The site on this SMI1/KNR4 family protein, from the Terrabacteria group, poses a mixed chemical problem. Aromatic and aliphatic side chains lie beside charged groups and exposed backbone, so a binder must cover greasy surface without stranding polar atoms. Our binder is a nanobody, numbered sequentially along its chain. None of these designs has been made or assayed; all structures and binding outcomes are computed.

Target sequence: MFPPQEAGPGLDADRESNGIEGEYGDGLVWSADRIAVENRTLRADAELATLYMPFDSLLFFADAGNGDLFALLPRIDRPDVFVWNHEDDSRTWAAPSLATYLEWRSTGQIEL

Starting nanobody: EVQLVESGGGLVQAGGSLRLSCVASGITVSGRQLAWYRQPPGNERDWVATIGKRRILYADSVKGRFTVSRDNAKNTLYLQMNSLEPEDTATYYCWDPYNFIWGQGTLVTVSS

This is the structural model for those sequences.
Amino acid sequence: MFPPQEAGPGLDADRESNGIEGEYGDGLVWSADRIAVENRTLRADAELATLYMPFDSLLFFADAGNGDLFALLPRIDRPDVFVWNHEDDSRTWAAPSLATYLEWRSTGQIEL
Amino acid sequence: EVQLVESGGGLVQAGGSLRLSCVASGITVSGRQLAWYRQPPGNERDWVATIGKRRILYADSVKGRFTVSRDNAKNTLYLQMNSLEPEDTATYYCWDPYNFIWGQGTLVTVSS
């Protein structure tokens, strides 16, 4: 389950534990268990640590479908969504909230 | 050191117009992702608009009334606000999401 996500986007409660699936089976928002596992795995991976700056400030919650990952910044008290680019390690703003992220993903408005 | 300095706020009648400026130092505004946010009295800071490399995105509440632009020679981001309504009353902030730097804010008060 997302930690106290009411500081961020307006994801309804029944989606927090089960995730939200995309058209091709890619999660629009991963289940809570997947979020915990993926973040733990990414933060502990020694090979990724040789390639990228630390992920400690990011809470990854979804695939962009090309190897990039969407994230929240729990350390900063803001609900904005960022995207991590796996090719150049950039961390750029994607949406002002999770609710807007879902709307924009469903309409193809997110700039990658 | 990165700094963003907003100006141009003030008291304006409903239906009026106002242009806000955000002068940047330590970064260049050209090609940079920058945003406008606002904080109404007693409320959370709300997203207004984001200017990126290819697109300018607006919150639904301001679409058609507000316009973001930049003047690269003056290293300045602008927010042109037209058809102002009392609910536009807020402190307006410029934000650099890459560096997580906010300006100090400029107060806009829209009277009925």

At the start, the target's W93 meets binder residues Q33, Y37, W47, T50, W95 and P97. The binder's CDR3 loop also covers target L73, I76 and F82, while CDR2 reaches target W104 and Q109. Each step makes replacements in the current lead, the best binder so far, and is judged against it.

## Step 1: R55→T and N99→D

In CDR2, R55 hydrogen-bonds to the backbone of target Q109; in CDR3, N99 has no lasting target contact. The double variant has higher predicted affinity and becomes the current lead. T55 packs against target E111 and hydrogen-bonds to it, while D99 stays out of contact. A short hydroxyl side chain may suit this polar edge, but we cannot credit either replacement alone.

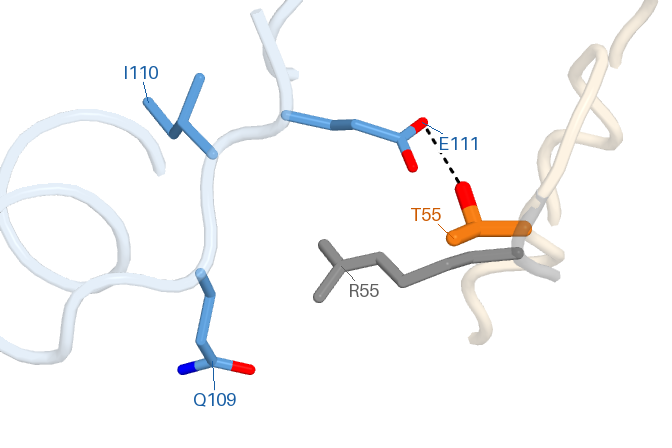
R55→T beside target Q109, I110 and E111, with the old side chain gray, the new one orange and target residues blue. In every panel, a dashed line is a polar contact in that particular model; the description keeps to bonds found in a majority of the models.

## Step 2: T55→P

Proline replaces the threonine that packs and hydrogen-bonds with target E111. Predicted binding remains comparable, and we keep T55. P55 makes no persistent target contact, which suggests that the threonine's contacts contribute little.

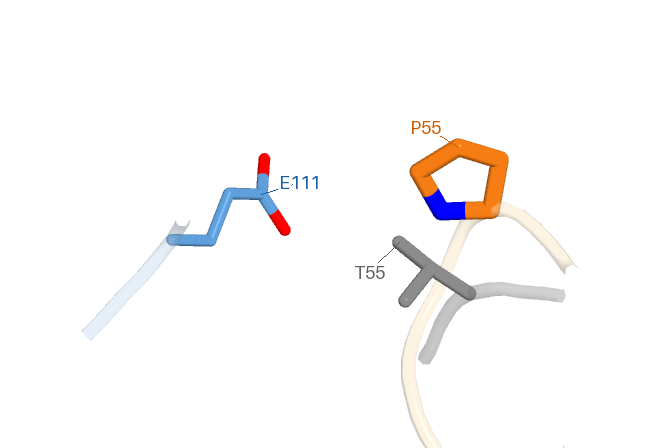
T55→P near target E111.

## Step 3: P97→F

P97, in CDR3, rests against target F82 and W93. Phenylalanine here is likely a major setback. The variant has no reliable modelled pose, so its contacts cannot be read. The larger ring may not fit, or the loop may need proline's backbone restraint.

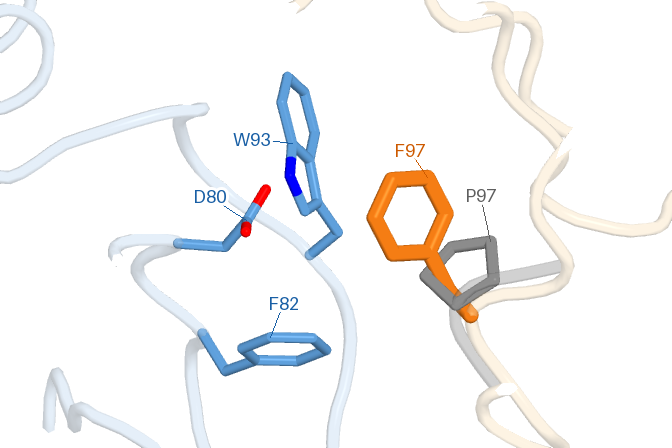
P97→F with target D80, F82 and W93.

## Step 4: P97→R

Arginine now replaces the proline lying against target F82 and W93. This makes for a far worse predicted binder, with no dependable pose. Arginine can stack on aromatic rings, but a long, charged chain is probably a poor substitute for a compact, rigid one.

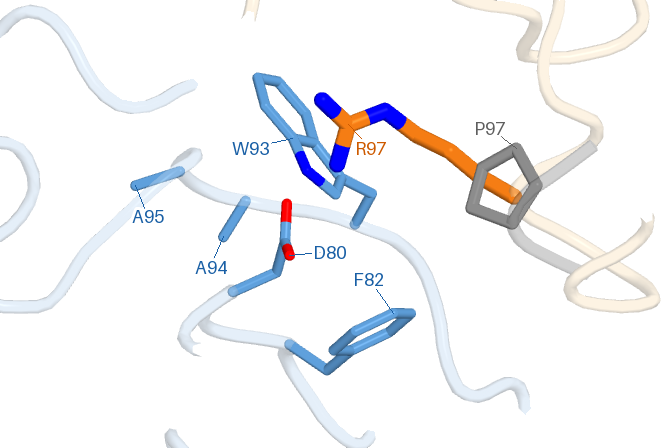
P97→R laid onto the earlier design's pose, with target D80, F82, W93, A94 and A95.

## Step 5: T55→E and L57→D

In CDR2, T55 contacts target E111 and L57 packs against target W104. Under these replacements, binding is expected to be much worse, and the pose is unresolved. E55 could repel the target's glutamate, and D57 would put charge against a tryptophan, but their effects cannot be separated.

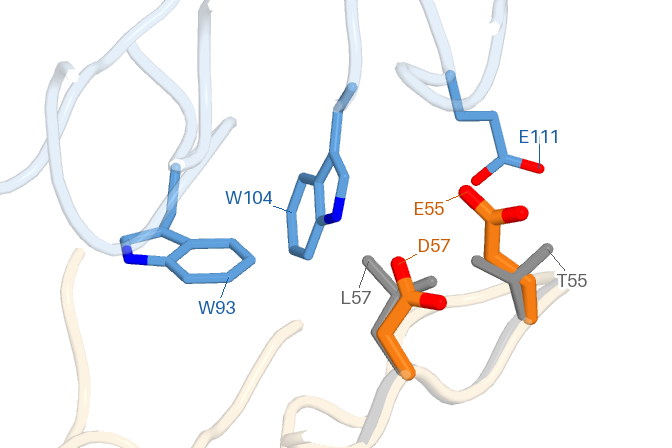
L57→D and T55→E laid onto the earlier design's pose, with target W93, W104 and E111.

## Step 6: T50→S and P97→G

T50, in CDR2, lies against target W93, and P97 against both F82 and W93. The variant's predicted affinity is far lower, and no trustworthy pose emerges. Both replacements remove carbon that covers the target's tryptophan, though the pair cannot tell us which matters.

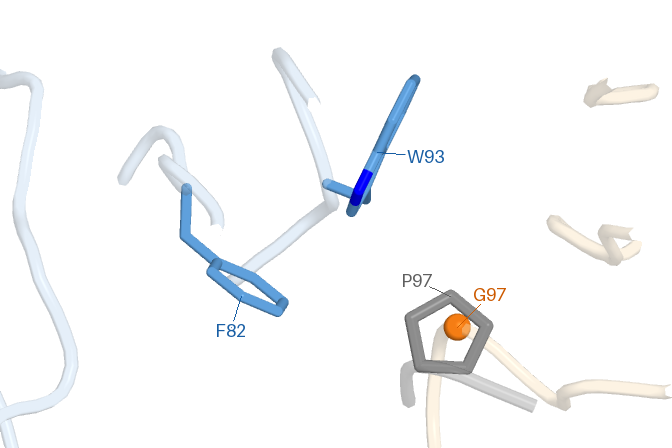
P97→G laid onto the earlier design's pose, with target F82 and W93.

## Step 7: T55→S

Serine keeps the hydroxyl but drops the methyl of T55, the partner of target E111. Modelled binding stays comparable, and the current lead stands. S55 only grazes E111. With proline also tolerated, position 55 seems to need no particular contact.

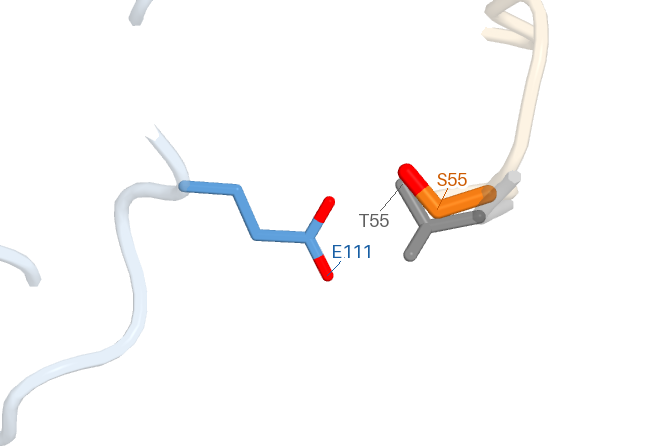
T55→S near target E111.

## Step 8: P97→G

Glycine alone replaces the ring that sits against target F82 and W93. This is likely a severe setback, and the variant cannot be placed with confidence. P97→G is thus enough to account for step 6, leaving T50→S unjudged. Excess bulk cannot be the whole problem at 97; proline's shape and stiffness probably matter.

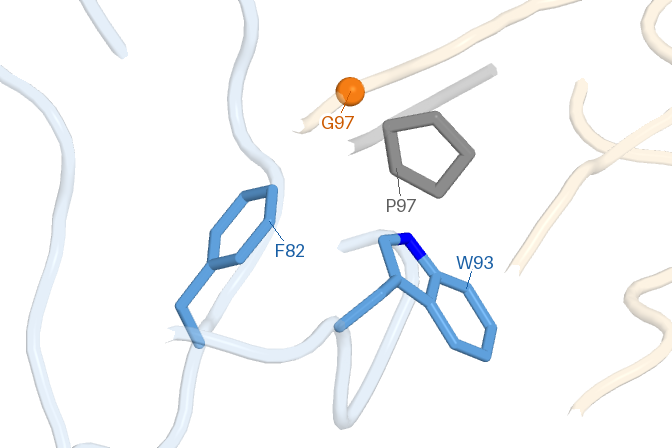
P97→G with target F82 and W93.

## Step 9: R54→S and P97→M

R54, in CDR2, just brushes target E111, while P97 contacts target F82 and W93. Together the replacements make for a much poorer predicted binder, without a reliable pose. Earlier steps cast suspicion on methionine, which is greasy but flexible, although neither replacement is isolated.

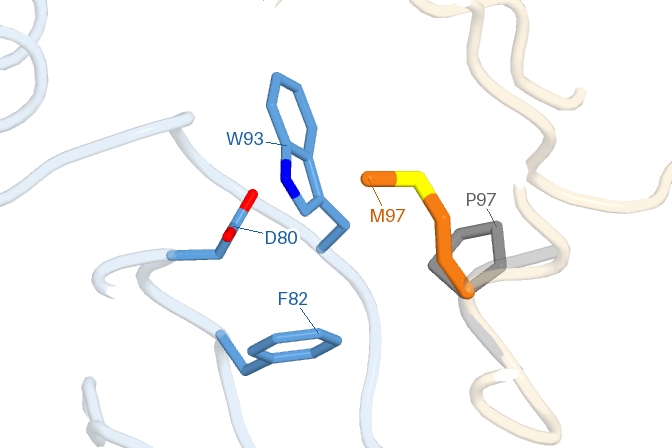
P97→M with target D80, F82 and W93.

## Step 10: F100→L

F100, in CDR3, packs against target L73, I76 and F82. With leucine, predicted binding is better, and this variant becomes the current lead. L100 keeps L73 and I76 but gives up F82, against which the binder's W95 now packs. The smaller, branched side chain may fit the aliphatic patch while leaving W95 room to settle.

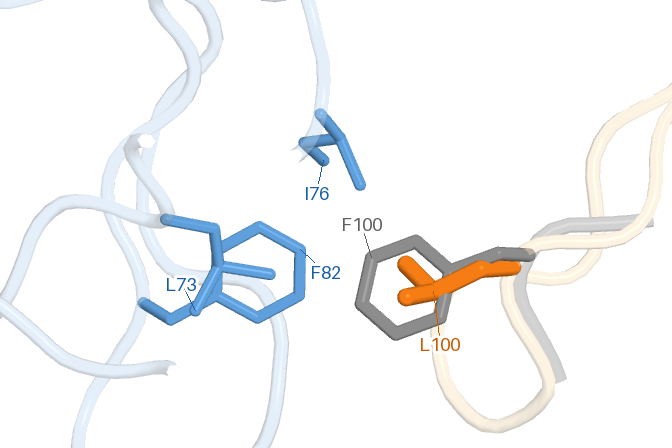
F100→L with target L73, I76 and F82.

## Step 11: R54→K

In the current lead, R54 has no stable target contact. The lysine variant has similar predicted affinity, so arginine stays. K54 makes only glancing contact with target E111; exchanging one long cation for another apparently changes little.

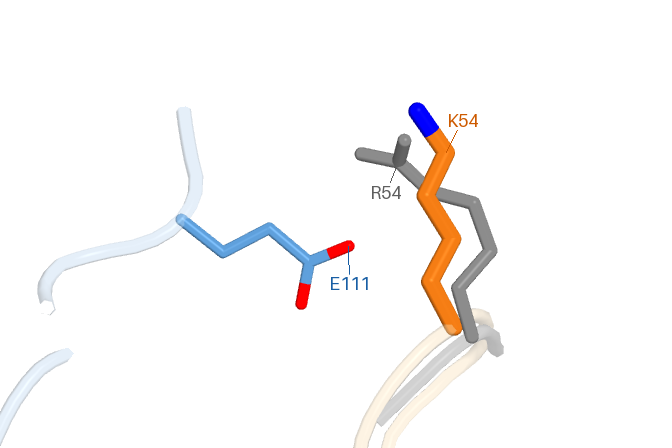
R54→K near target E111.

## Step 12: P97→Y

Tyrosine replaces the proline packed against target F82 and W93. Predicted binding deteriorates sharply, and the pose is uncertain. As with phenylalanine, possible aromatic stacking does not seem to compensate for losing proline's fit and restraint.

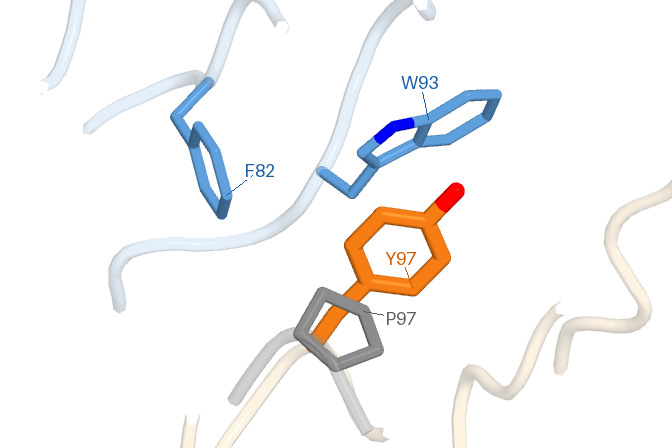
P97→Y laid onto the earlier design's pose, with target F82 and W93.

## Step 13: L57→Y

L57 lies against target W104. Tyrosine here is likely an improvement, and we carry it forward. Y57 keeps the W104 packing and adds hydrogen bonds to the backbone of target Q109 and E111. Tyrosine plausibly suits this boundary because its ring covers nonpolar surface while its hydroxyl reaches polar atoms.

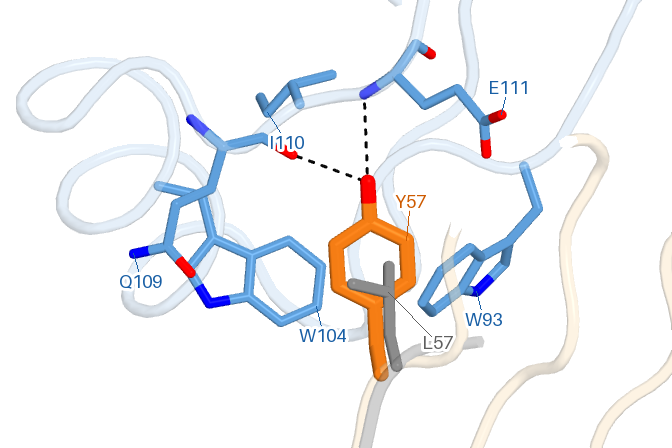
L57→Y with target W93, W104, Q109, I110 and E111.

## Step 14: R54→K and P97→G

In this lead, R54 engages target E111 through packing, a backbone hydrogen bond and a salt bridge; P97 still rests on target F82 and W93. The pair makes for a far worse predicted binder.

K54 keeps the packing and hydrogen bond but not the salt bridge, and G97 only skims target F82, R91, T92 and W93. Binder Y98 gains contact with target S90 and T92, and L100 with F82, while binder W95 loses target D80 and W102 loses R78. Given steps 8 and 11, a CDR3 loosened by glycine is the likelier cause, though the lost salt bridge may contribute.

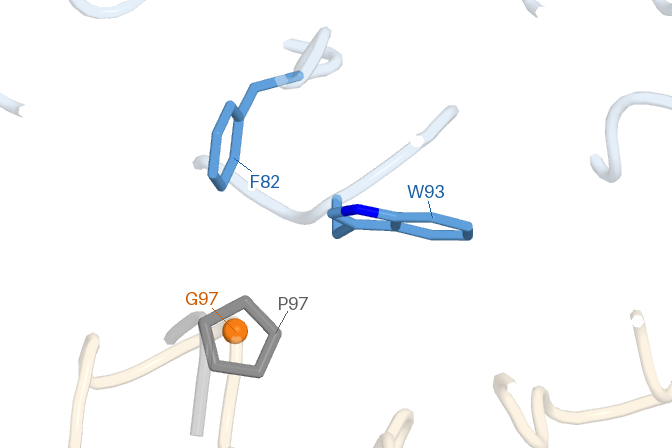
P97→G with target F82 and W93.

## Step 15: K53→Y

K53, in CDR2, makes a backbone hydrogen bond with target E111. Under this replacement, modelled binding is essentially unaffected, and we retain lysine. Y53 keeps the bond, as we might expect of a backbone interaction. Binder T55 and Y57 gain contacts with E111, but binder Y37 loses its hydrogen bond to target W93, so the changes may cancel.

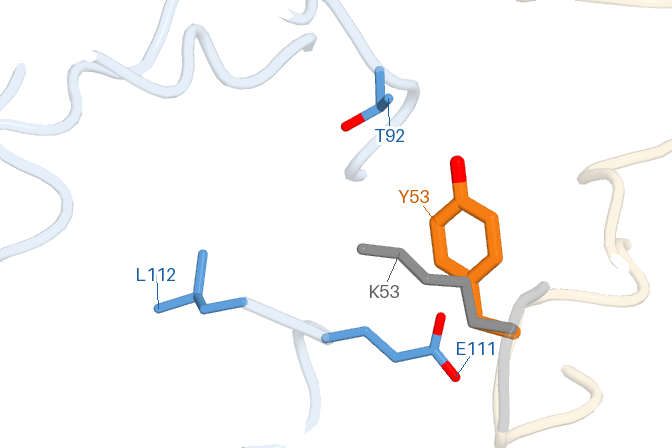
K53→Y with target T92, E111 and L112.

## Step 16: Q33→Y

Q33, in CDR1, packs against target W93 and hydrogen-bonds to its backbone. The tyrosine variant has lower predicted affinity. Y33 packs against target T92 and W93 and hydrogen-bonds to E111, but the backbone bond is gone, and binder W95 loses its packing on target F82 and W93. The new peripheral contacts probably do not repay that disturbance at the centre.

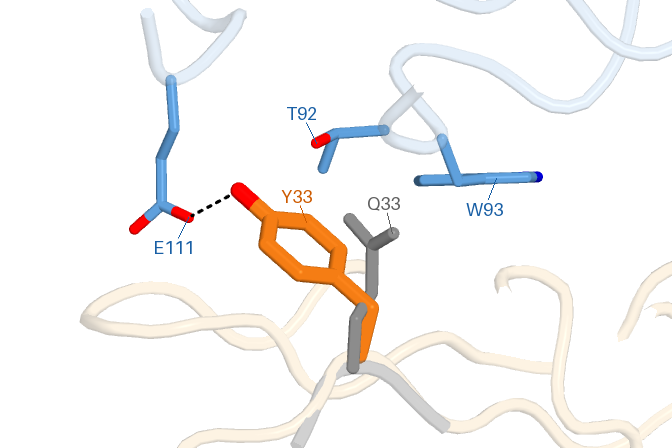
Q33→Y with target T92, W93 and E111.

## Step 17: T50→Q

T50 sits against target W93. With glutamine, predicted binding deteriorates greatly, and no credible pose is found. A longer, polar side chain may crowd the tryptophan or bury an unpaired amide.

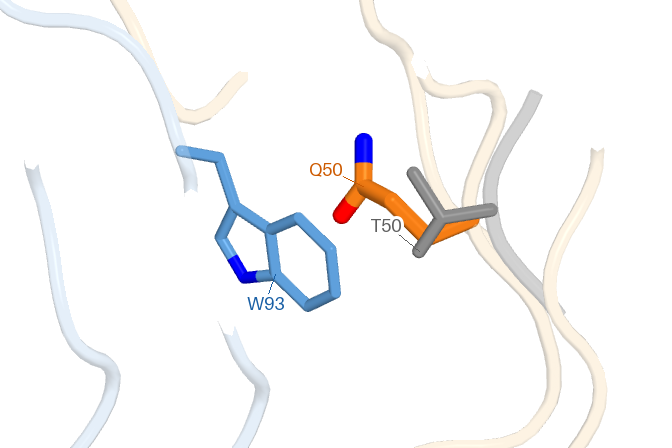
T50→Q with target W93.

## The resulting design

The best design is the lead from step 13, carrying R55→T, N99→D, F100→L and L57→Y. It is predicted to bind far better than the starting nanobody, with a confidently modelled interface.

Final sequence: EVQLVESGGGLVQAGGSLRLSCVASGITVSGRQLAWYRQPPGNERDWVATIGKRTIYYADSVKGRFTVSRDNAKNTLYLQMNSLEPEDTATYYCWDPYDLIWGQGTLVTVSS

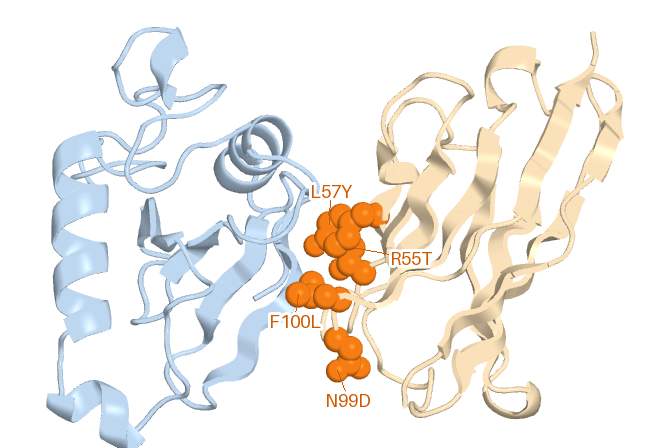
The final complex, with the target pale blue, the binder pale orange and side chains that differ from the start as orange spheres.

## What this target wants

The predictions favor a closely fitted cover over target F82 and W93. On the binder, that means proline at 97, compact threonine at 50 and glutamine at 33 to reach the target's backbone. Binder Y37, W47, W95 and W102 complete the surface and extend it to target R78, D80, P96 and W104, although their importance is inferred from contacts alone.

On the flanks, the predictions favor leucine over phenylalanine at binder position 100, against target L73 and I76, and tyrosine at 57, where a ring can meet target W104 and a hydroxyl the nearby backbone. Binder positions 53 to 55, near target E111, are more forgiving: they accept tyrosine at 53, lysine at 54 in the lead where it is tried alone, and serine or proline at 55.

The same predictions argue against replacing P97, putting glutamine at 50 or tyrosine at 33, and making 55 and 57 acidic together. Added contacts appear worthwhile only when the packing around target W93 survives.